Biochemist: The target is an SHSP (small heat shock protein) domain-containing protein from Methanosarcinaceae, possibly just one domain of it.

Its sequence is: MVKMSPDIFSCSDDEGNLDIEIDMFGVKKENIELKMVEEGFFVRAKREETGVEYVGTYAFCCAVVPEKAVAKYVDGKLYVKVPYRESTETVDVKIQ

The starting antibody Fv is: VH: QVQLQESGPGLVKPSQTLSLTCTVSAYIMSDDDFWNWIRQHPGKGLEWIGYILIIGITEYNPSLKSRVTISRDTSKNQFSLKLSSVTAADTAVYYCARAENIDALDSWGQGTTLTVSS VL: DIQMTQSPSSLSASVGDRVTITCRASQNIDDYLAWYQQKPGKVPKPLIYSASTLQSGVPSRFSGSGSGTDFTLTISSLQPEDVATYFCHQYDLPPQTFGAGTKLELK

Backbone model:
């Protein structure tokens, strides 16, 4: 199997979610493995023709809530939406 | 080349928690690495325990999943195994090993023997 | 879980013999198969990965073949230092699993 890193695009939306788009052309939806933790994800899928597999690890800049992630595979792309974990602590910084 | 070394107590009493640490040297653990624990029972074959990625994703052998935790400490370039509620059946040589990506185990530690005895 | 059936469980051969060890997976694992050599009291040593790719530093008398479910490790001309136990390993799907091993001895 030749391993390929998929192209990954991500951006934040106005509602506090991370939106992720993963190019995974030529796979069956049932062959996609996506594992997520607060700090990132691992994705894996064999293409329908033999000899190639997408494999990728992606680290988030900010923690997410994996339990609330939603994923859809449409037209060769895997779309993932996951909310960020909120930070609640604010501090005043003194100037010296 | 990457070097791995297991460390731990050697002897543990039944019902206690085994704790092992693998120290990685000559190499900084990367996002693409799978950091594995494997064990070998006396006179028997090899059993895969599980792995961890540095982002924190783990996979465990279902036979051990209720008792096992694998963790990492990237600031120390280490990863660790905890196995709770040990019995004599957990007596084995424990190895840490690296795989780059979804690949074979290309680098192994020397192994550390754990004996479970009262 | 993917079961790895390795055969024979043991064999004896003479120096210079061609040795063949087989491993069968209970389902398709493509080429996600490795072979390891373990000498008594030593850690397993990688020999072959991706079913047929020789690990760096491994003598060319070792070769691997197969894809899918049926795999073979071949030693083209057995040497005394090849006395060991050999394990196959599938790393396609967790739990990763190993064959039970083949103990190779000299006659």
């Amino acid at each position: 199997m030749v391993k390929m890193s998929p192209d990954i695009f991500s951006c934040s939306d106005d509602e506090g979610n991370l939106d992720i788009e993963i190019d995974m052309f030529g796979v069956k939806k049932e062959n996609i493995e996506l594992k997520m933790v607060e700090e990132g994800f691992f994705v894996r899928a064999k293409r329908e023709e033999t000899g190639v597999e997408y494999v990728g690890t992606y680290a988030f800049c900010c923690a997410v809530v994996p339990e609330k992630a939603v994923a859809k595979y449409v037209d060769g792309k895997l779309y993932v939406k996951v909310p960020y974990r909120e930070s609640t602590e604010t501090v005043d910084v003194k100037i010296q | 080349q990457v070097q791995l070394q297991e460390s731990g107590p050697g002897l543990v009493k039944p019902s206690q928690t085994l704790s092992l640490t693998c120290t990685v040297s000559a190499y900084i653990m990367s996002d693409d690495d799978f950091w594995n624990w494997i064990r070998q029972h006396p006179g028997k074959g090899l059993e895969w325990i599980g792995y961890i990625l540095i982002i924190g994703i783990t996979e465990y052998n279902p036979s051990l999943k209720s008792r096992v935790t694998i963790s990492r400490d990237t600031s120390k370039n280490q990863f660790s195994l905890k196995l709770s509620s040990v019995t004599a059946a957990d007596t084995a040589v424990y190895y840490c090993a690296r795989a780059e990506n979804i690949d074979a185990l290309d680098s192994w530690g020397q192994g550390t023997t754990l004996t479970v005895s009262s | 879980d993917i079961q790895m059936t390795q055969s024979p469980s043991s064999l004896s051969a003479s120096v210079g013999d061609r040795v063949t060890i087989t491993c069968r997976a209970s389902q398709n694992i493509d080429d996600y198969l490795a072979w390891y050599q373990q000498k008594p009291g030593k850690v397993p040593k990688p020999l072959i990965y991706s079913a047929s790719t020789l690990q760096s530093g491994v003598p060319s008398r070792f070769s691997g073949s197969g894809s899918g479910t049926d795999f073979t490790l071949t030693i083209s001309s057995l040497q005394p230092e090849d006395v060991a136990t050999y394990f196959c390993h599938q790393y396609d799907l967790p739990p990763q699993t190993f064959g039970a091993g083949t103990k190779l001895e000299l006659k």

Where is the site?

Structural biologist: Mostly on strands, where V37, F41, F42 and V55 lie among charged residues such as E33, K35, R44 and K46. Target residues have no prefix, while H: and L: mark the antibody's heavy and light chains, each numbered sequentially. All structures and binding effects here are computed, and none has been tested experimentally.

Biochemist: What does I to L at position H:54 do?

Structural biologist: It is predicted to be neutral. Although in CDR-H2, neither side chain keeps steady contact with the target. The parent sequence, meaning the best design so far, stays.

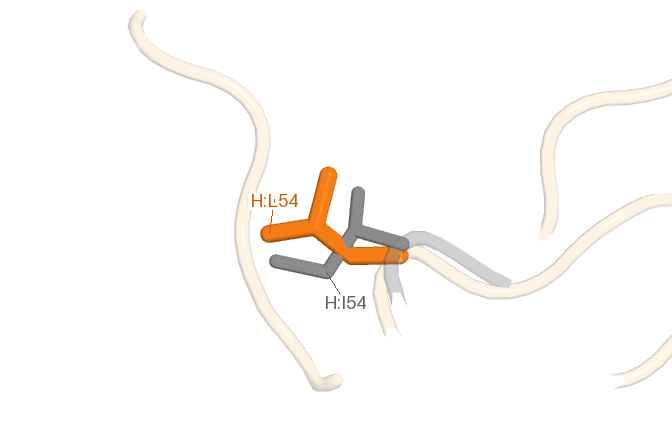
I to L at position H:54, with no target residue near enough to draw; close-ups show old side chains gray, new ones orange and target residues blue. The close-ups each come from a single predicted structure, whose polar contacts are dashed; the text follows the consensus of the predictions, so the two can differ.

Biochemist: And I to P at position H:57?

Structural biologist: That is predicted to be strongly deleterious. The isoleucine rests against K35, V37, F41 and F42, whereas the mutant cannot be placed reliably on the target. Proline probably sacrifices that packing and constrains CDR-H2.

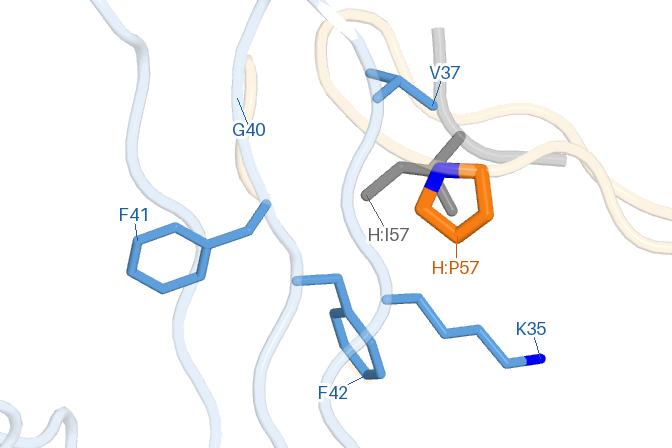
I to P at position H:57, with target K35, V37, G40, F41 and F42.

Biochemist: What about N to S at position H:101, in CDR-H3?

Structural biologist: This change is predicted to be beneficial and enters the parent sequence. Asparagine contacts K3 and V55, and the smaller serine only K3, so the contacts leave the gain unexplained.

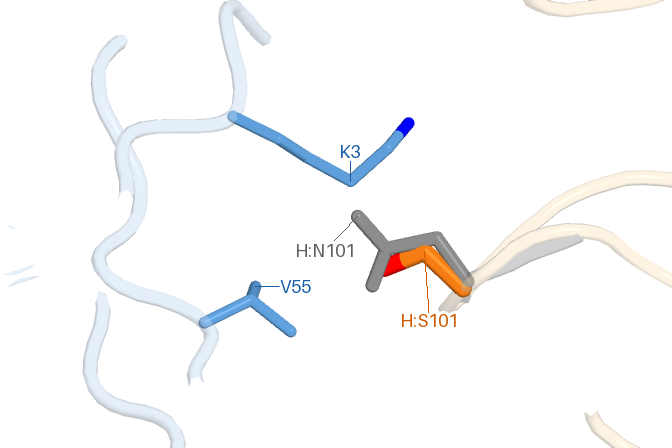
N to S at position H:101, with target K3 and V55.

Biochemist: Next door, I to Y at position H:102?

Structural biologist: The prediction is strongly deleterious. Isoleucine lies against F42, R44 and V55, with a backbone hydrogen bond to K3. Tyrosine adds a hydrogen bond to R44 but loses V55 and the K3 bond. H:D103 gains a salt bridge to K3, while H:I55 and H:E59 lose packing, suggesting that the bulky ring shifts the interface.

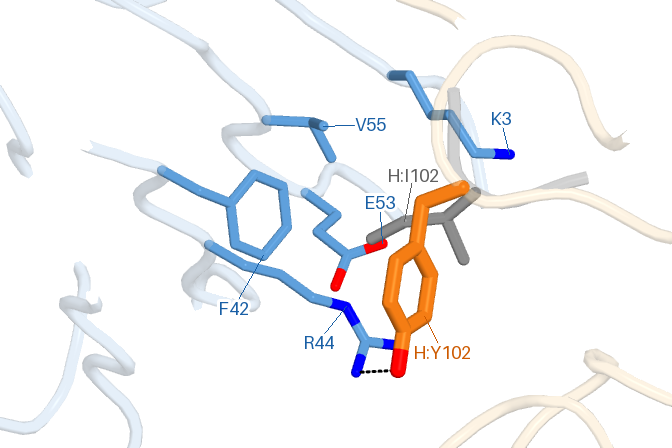
I to Y at position H:102, with target K3, F42, R44, E53 and V55.

Biochemist: How does L to V at position H:53 fare?

Structural biologist: It is predicted to be deleterious. This CDR-H2 leucine packs against F42, but valine only grazes T57, apparently too short to reach the aromatic ring.

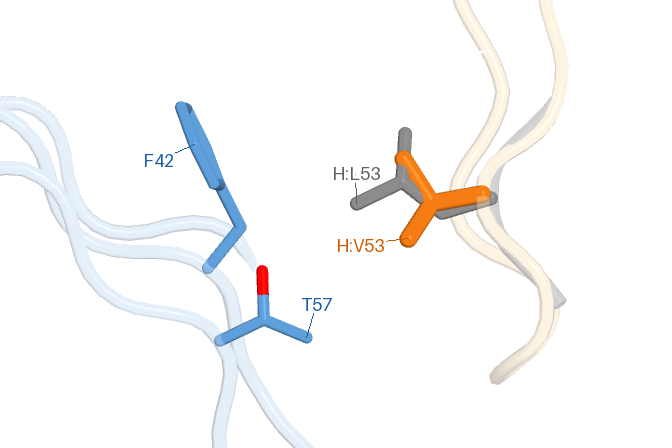
L to V at position H:53, with target F42 and T57.

Biochemist: And T to N at position L:53?

Structural biologist: A neutral effect is predicted. Neither residue at this CDR-L2 position engages the target consistently, and the threonine stays.

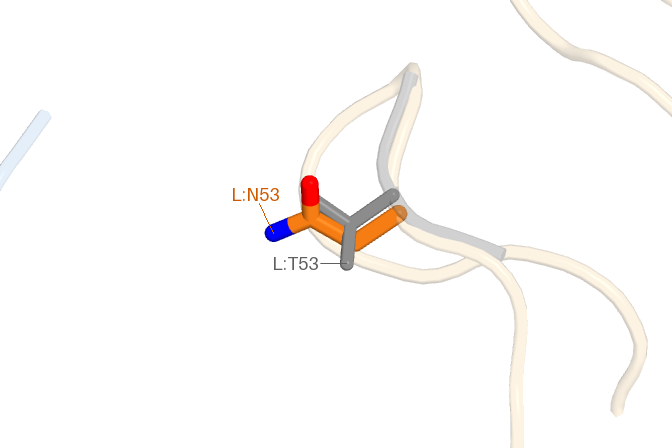
T to N at position L:53, with no target residue within drawing range.

Biochemist: What happens with G to I at position H:56?

Structural biologist: The mutant is predicted to be strongly deleterious, with no dependable bound arrangement. Glycine only brushes V37, so its value may lie in allowing a CDR-H2 backbone shape that branched isoleucine resists.

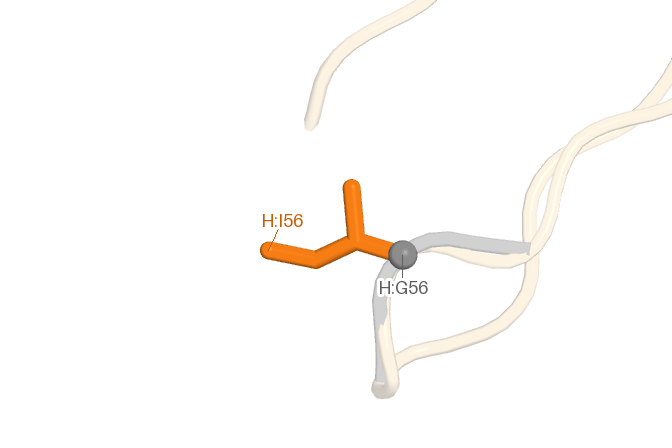
G to I at position H:56, with no target residue close enough to show.

Biochemist: In CDR-L1, Y to H at position L:32?

Structural biologist: This is predicted to be strongly deleterious. Tyrosine lies against M1, K46 and E53 and hydrogen-bonds to E53. Histidine keeps that bond but packs only against M1, so the larger ring's coverage seems important. Elsewhere, H:D103 pairs with K3, and H:E59 loses its packing against K35.

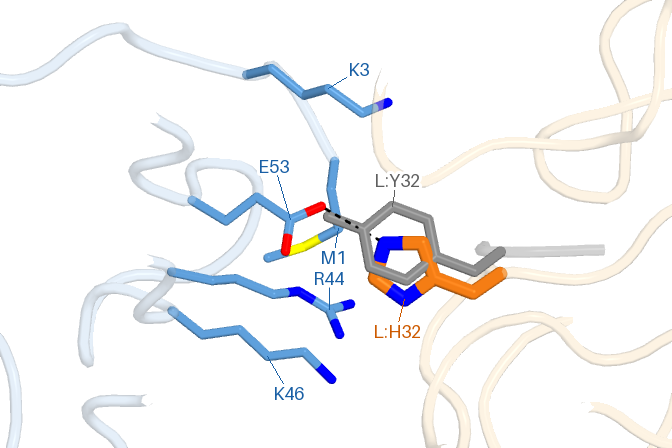
Y to H at position L:32, with target M1, K3, R44, K46 and E53.

Biochemist: What about D to F at position L:30, in the same loop?

Structural biologist: The change is predicted to be deleterious. Both residues contact M1 and K46, but only aspartate forms a salt bridge with K46. Losing that charge pair is the likely cost.

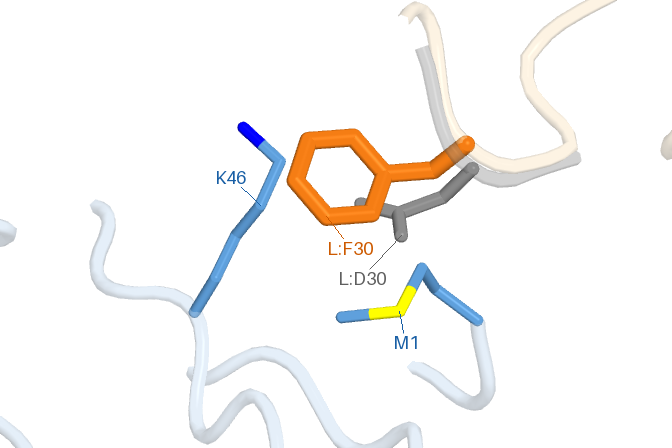
D to F at position L:30, with target M1 and K46.

Biochemist: And E to W at position H:59, in CDR-H2?

Structural biologist: It is predicted to be beneficial and joins the parent sequence. Glutamate forms a salt bridge with K35 but sits near the like-charged E33. Tryptophan hydrogen-bonds to E33 and packs against K35 and F42, so relieved repulsion and broader packing plausibly outweigh the lost bridge. Meanwhile, H:I102 trades packing against F42 for K3, and H:I55 loses A59.

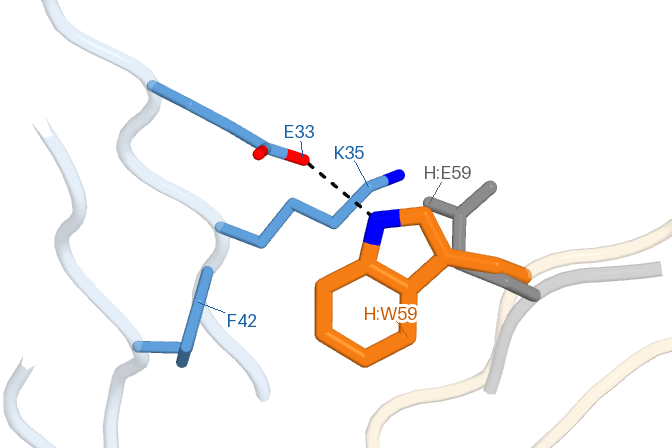
E to W at position H:59, with target E33, K35 and F42.

Biochemist: With H:W59 present, how does I to Y at position H:102 fare?

Structural biologist: Again it is predicted to be deleterious, though less severely. Tyrosine now keeps isoleucine's contacts, including the K3 backbone bond, and adds F42 packing and a hydrogen bond to R44. These contacts don't explain the penalty, although the ring may simply fit less comfortably in both backgrounds.

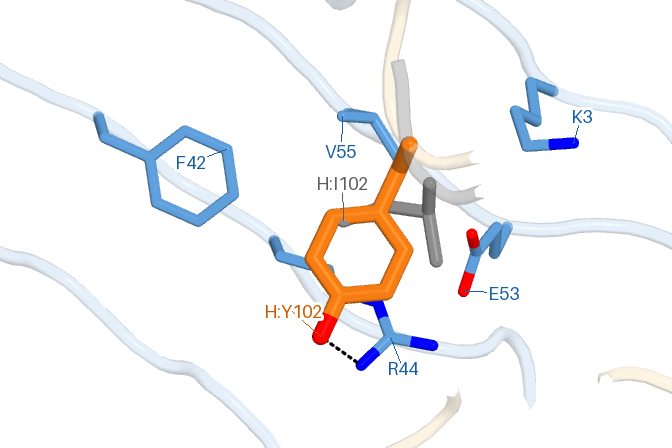
I to Y at position H:102 in the H:W59 background, with target K3, F42, R44, E53 and V55.

Biochemist: What about reverting, with S to N at position H:101?

Structural biologist: That is predicted to be neutral, so serine stays. It now only skims K3 and V55, while asparagine packs against K3. Serine's earlier advantage may depend on the surrounding sequence.

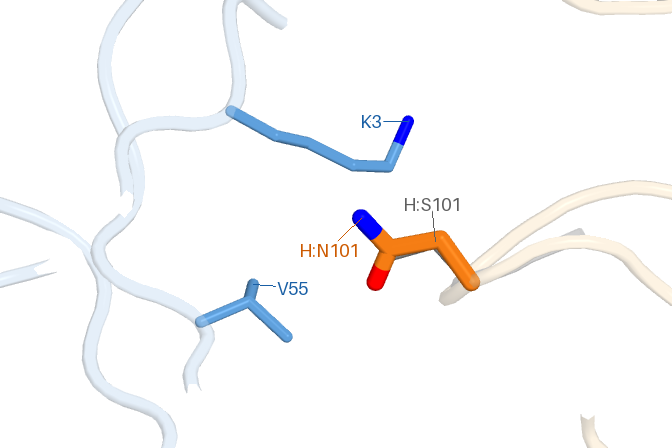
S to N at position H:101, with target K3 and V55.

Biochemist: And D to L at position H:31, in CDR-H1?

Structural biologist: This change is predicted to be beneficial and is carried forward. Aspartate scarcely reaches T57, whereas leucine packs against it, probably suiting this uncharged spot better. The framework's H:R72 also regains its starting salt bridge with E39.

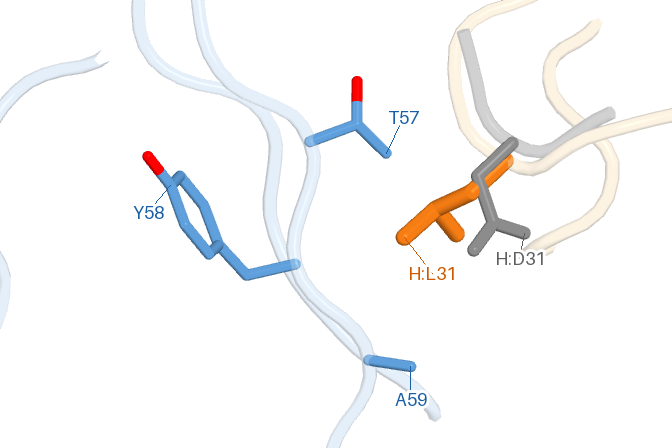
D to L at position H:31, with target T57, Y58 and A59.

Biochemist: What does I to F at position H:55 do?

Structural biologist: A deleterious effect is predicted. This CDR-H2 isoleucine contacts V37, G40, F41, T57 and A59. Phenylalanine picks up Y58 but loses V37 and F41, and H:L31 comes off T57. The flat ring seems a poorer match than the branched chain.

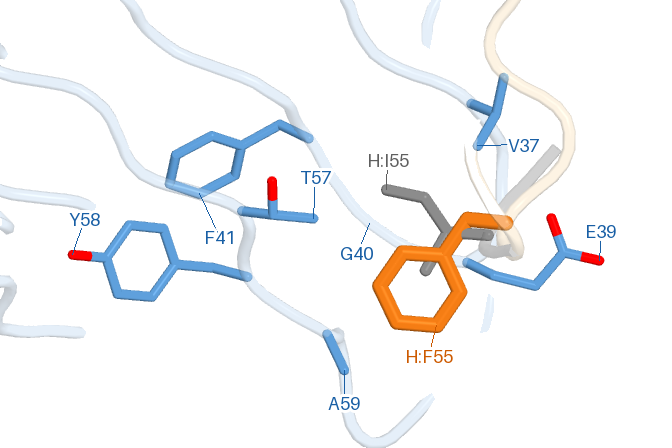
I to F at position H:55, with target V37, E39, G40, F41, T57, Y58 and A59.

Biochemist: And M to I at position H:29?

Structural biologist: It is predicted to be neutral, so methionine stays. Neither side chain at this CDR-H1 position holds a lasting target contact, though nearby H:L31 gains one with A59.

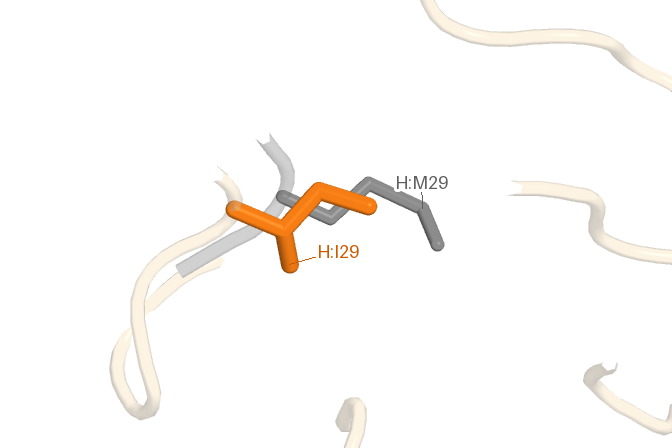
M to I at position H:29, with no target residue near enough to appear.

Biochemist: Which design is best overall?

Structural biologist: The one combining H:S101, H:W59 and H:L31. It is predicted to be far better than the start, with a confidently modeled interface.

Its sequence is: VH: QVQLQESGPGLVKPSQTLSLTCTVSAYIMSLDDFWNWIRQHPGKGLEWIGYILIIGITWYNPSLKSRVTISRDTSKNQFSLKLSSVTAADTAVYYCARAESIDALDSWGQGTTLTVSS VL: DIQMTQSPSSLSASVGDRVTITCRASQNIDDYLAWYQQKPGKVPKPLIYSASTLQSGVPSRFSGSGSGTDFTLTISSLQPEDVATYFCHQYDLPPQTFGAGTKLELK

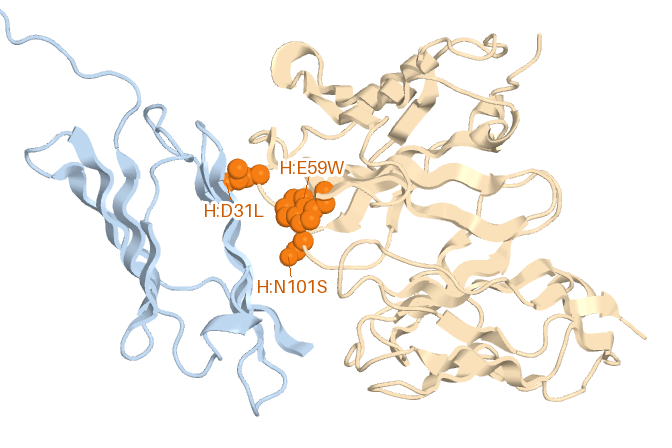
The final complex, with the target pale blue, the antibody pale orange and changed side chains as orange spheres.

Biochemist: So what does this target want from a binder?

Structural biologist: The predictions favor aliphatic side chains at H:31, H:53, H:55 and H:57 over the patch around V37, F42 and T57, with glycine at H:56. They prefer tryptophan at H:59, spanning E33, K35 and F42, and isoleucine at H:102, against K3, R44 and V55. In the light chain, they favor tyrosine at L:32 and an acid at L:30 facing K46. H:F34 on F42, L:D31 on M1, L:D92 on R44 and K46, and H:R72 on E39 also contribute contacts, though none is varied here.

The changes to avoid, on these predictions, are proline at H:57, bulk at H:56, aromatic rings at H:55 or H:102, smaller side chains at H:53 or L:32, and loss of the charge at L:30.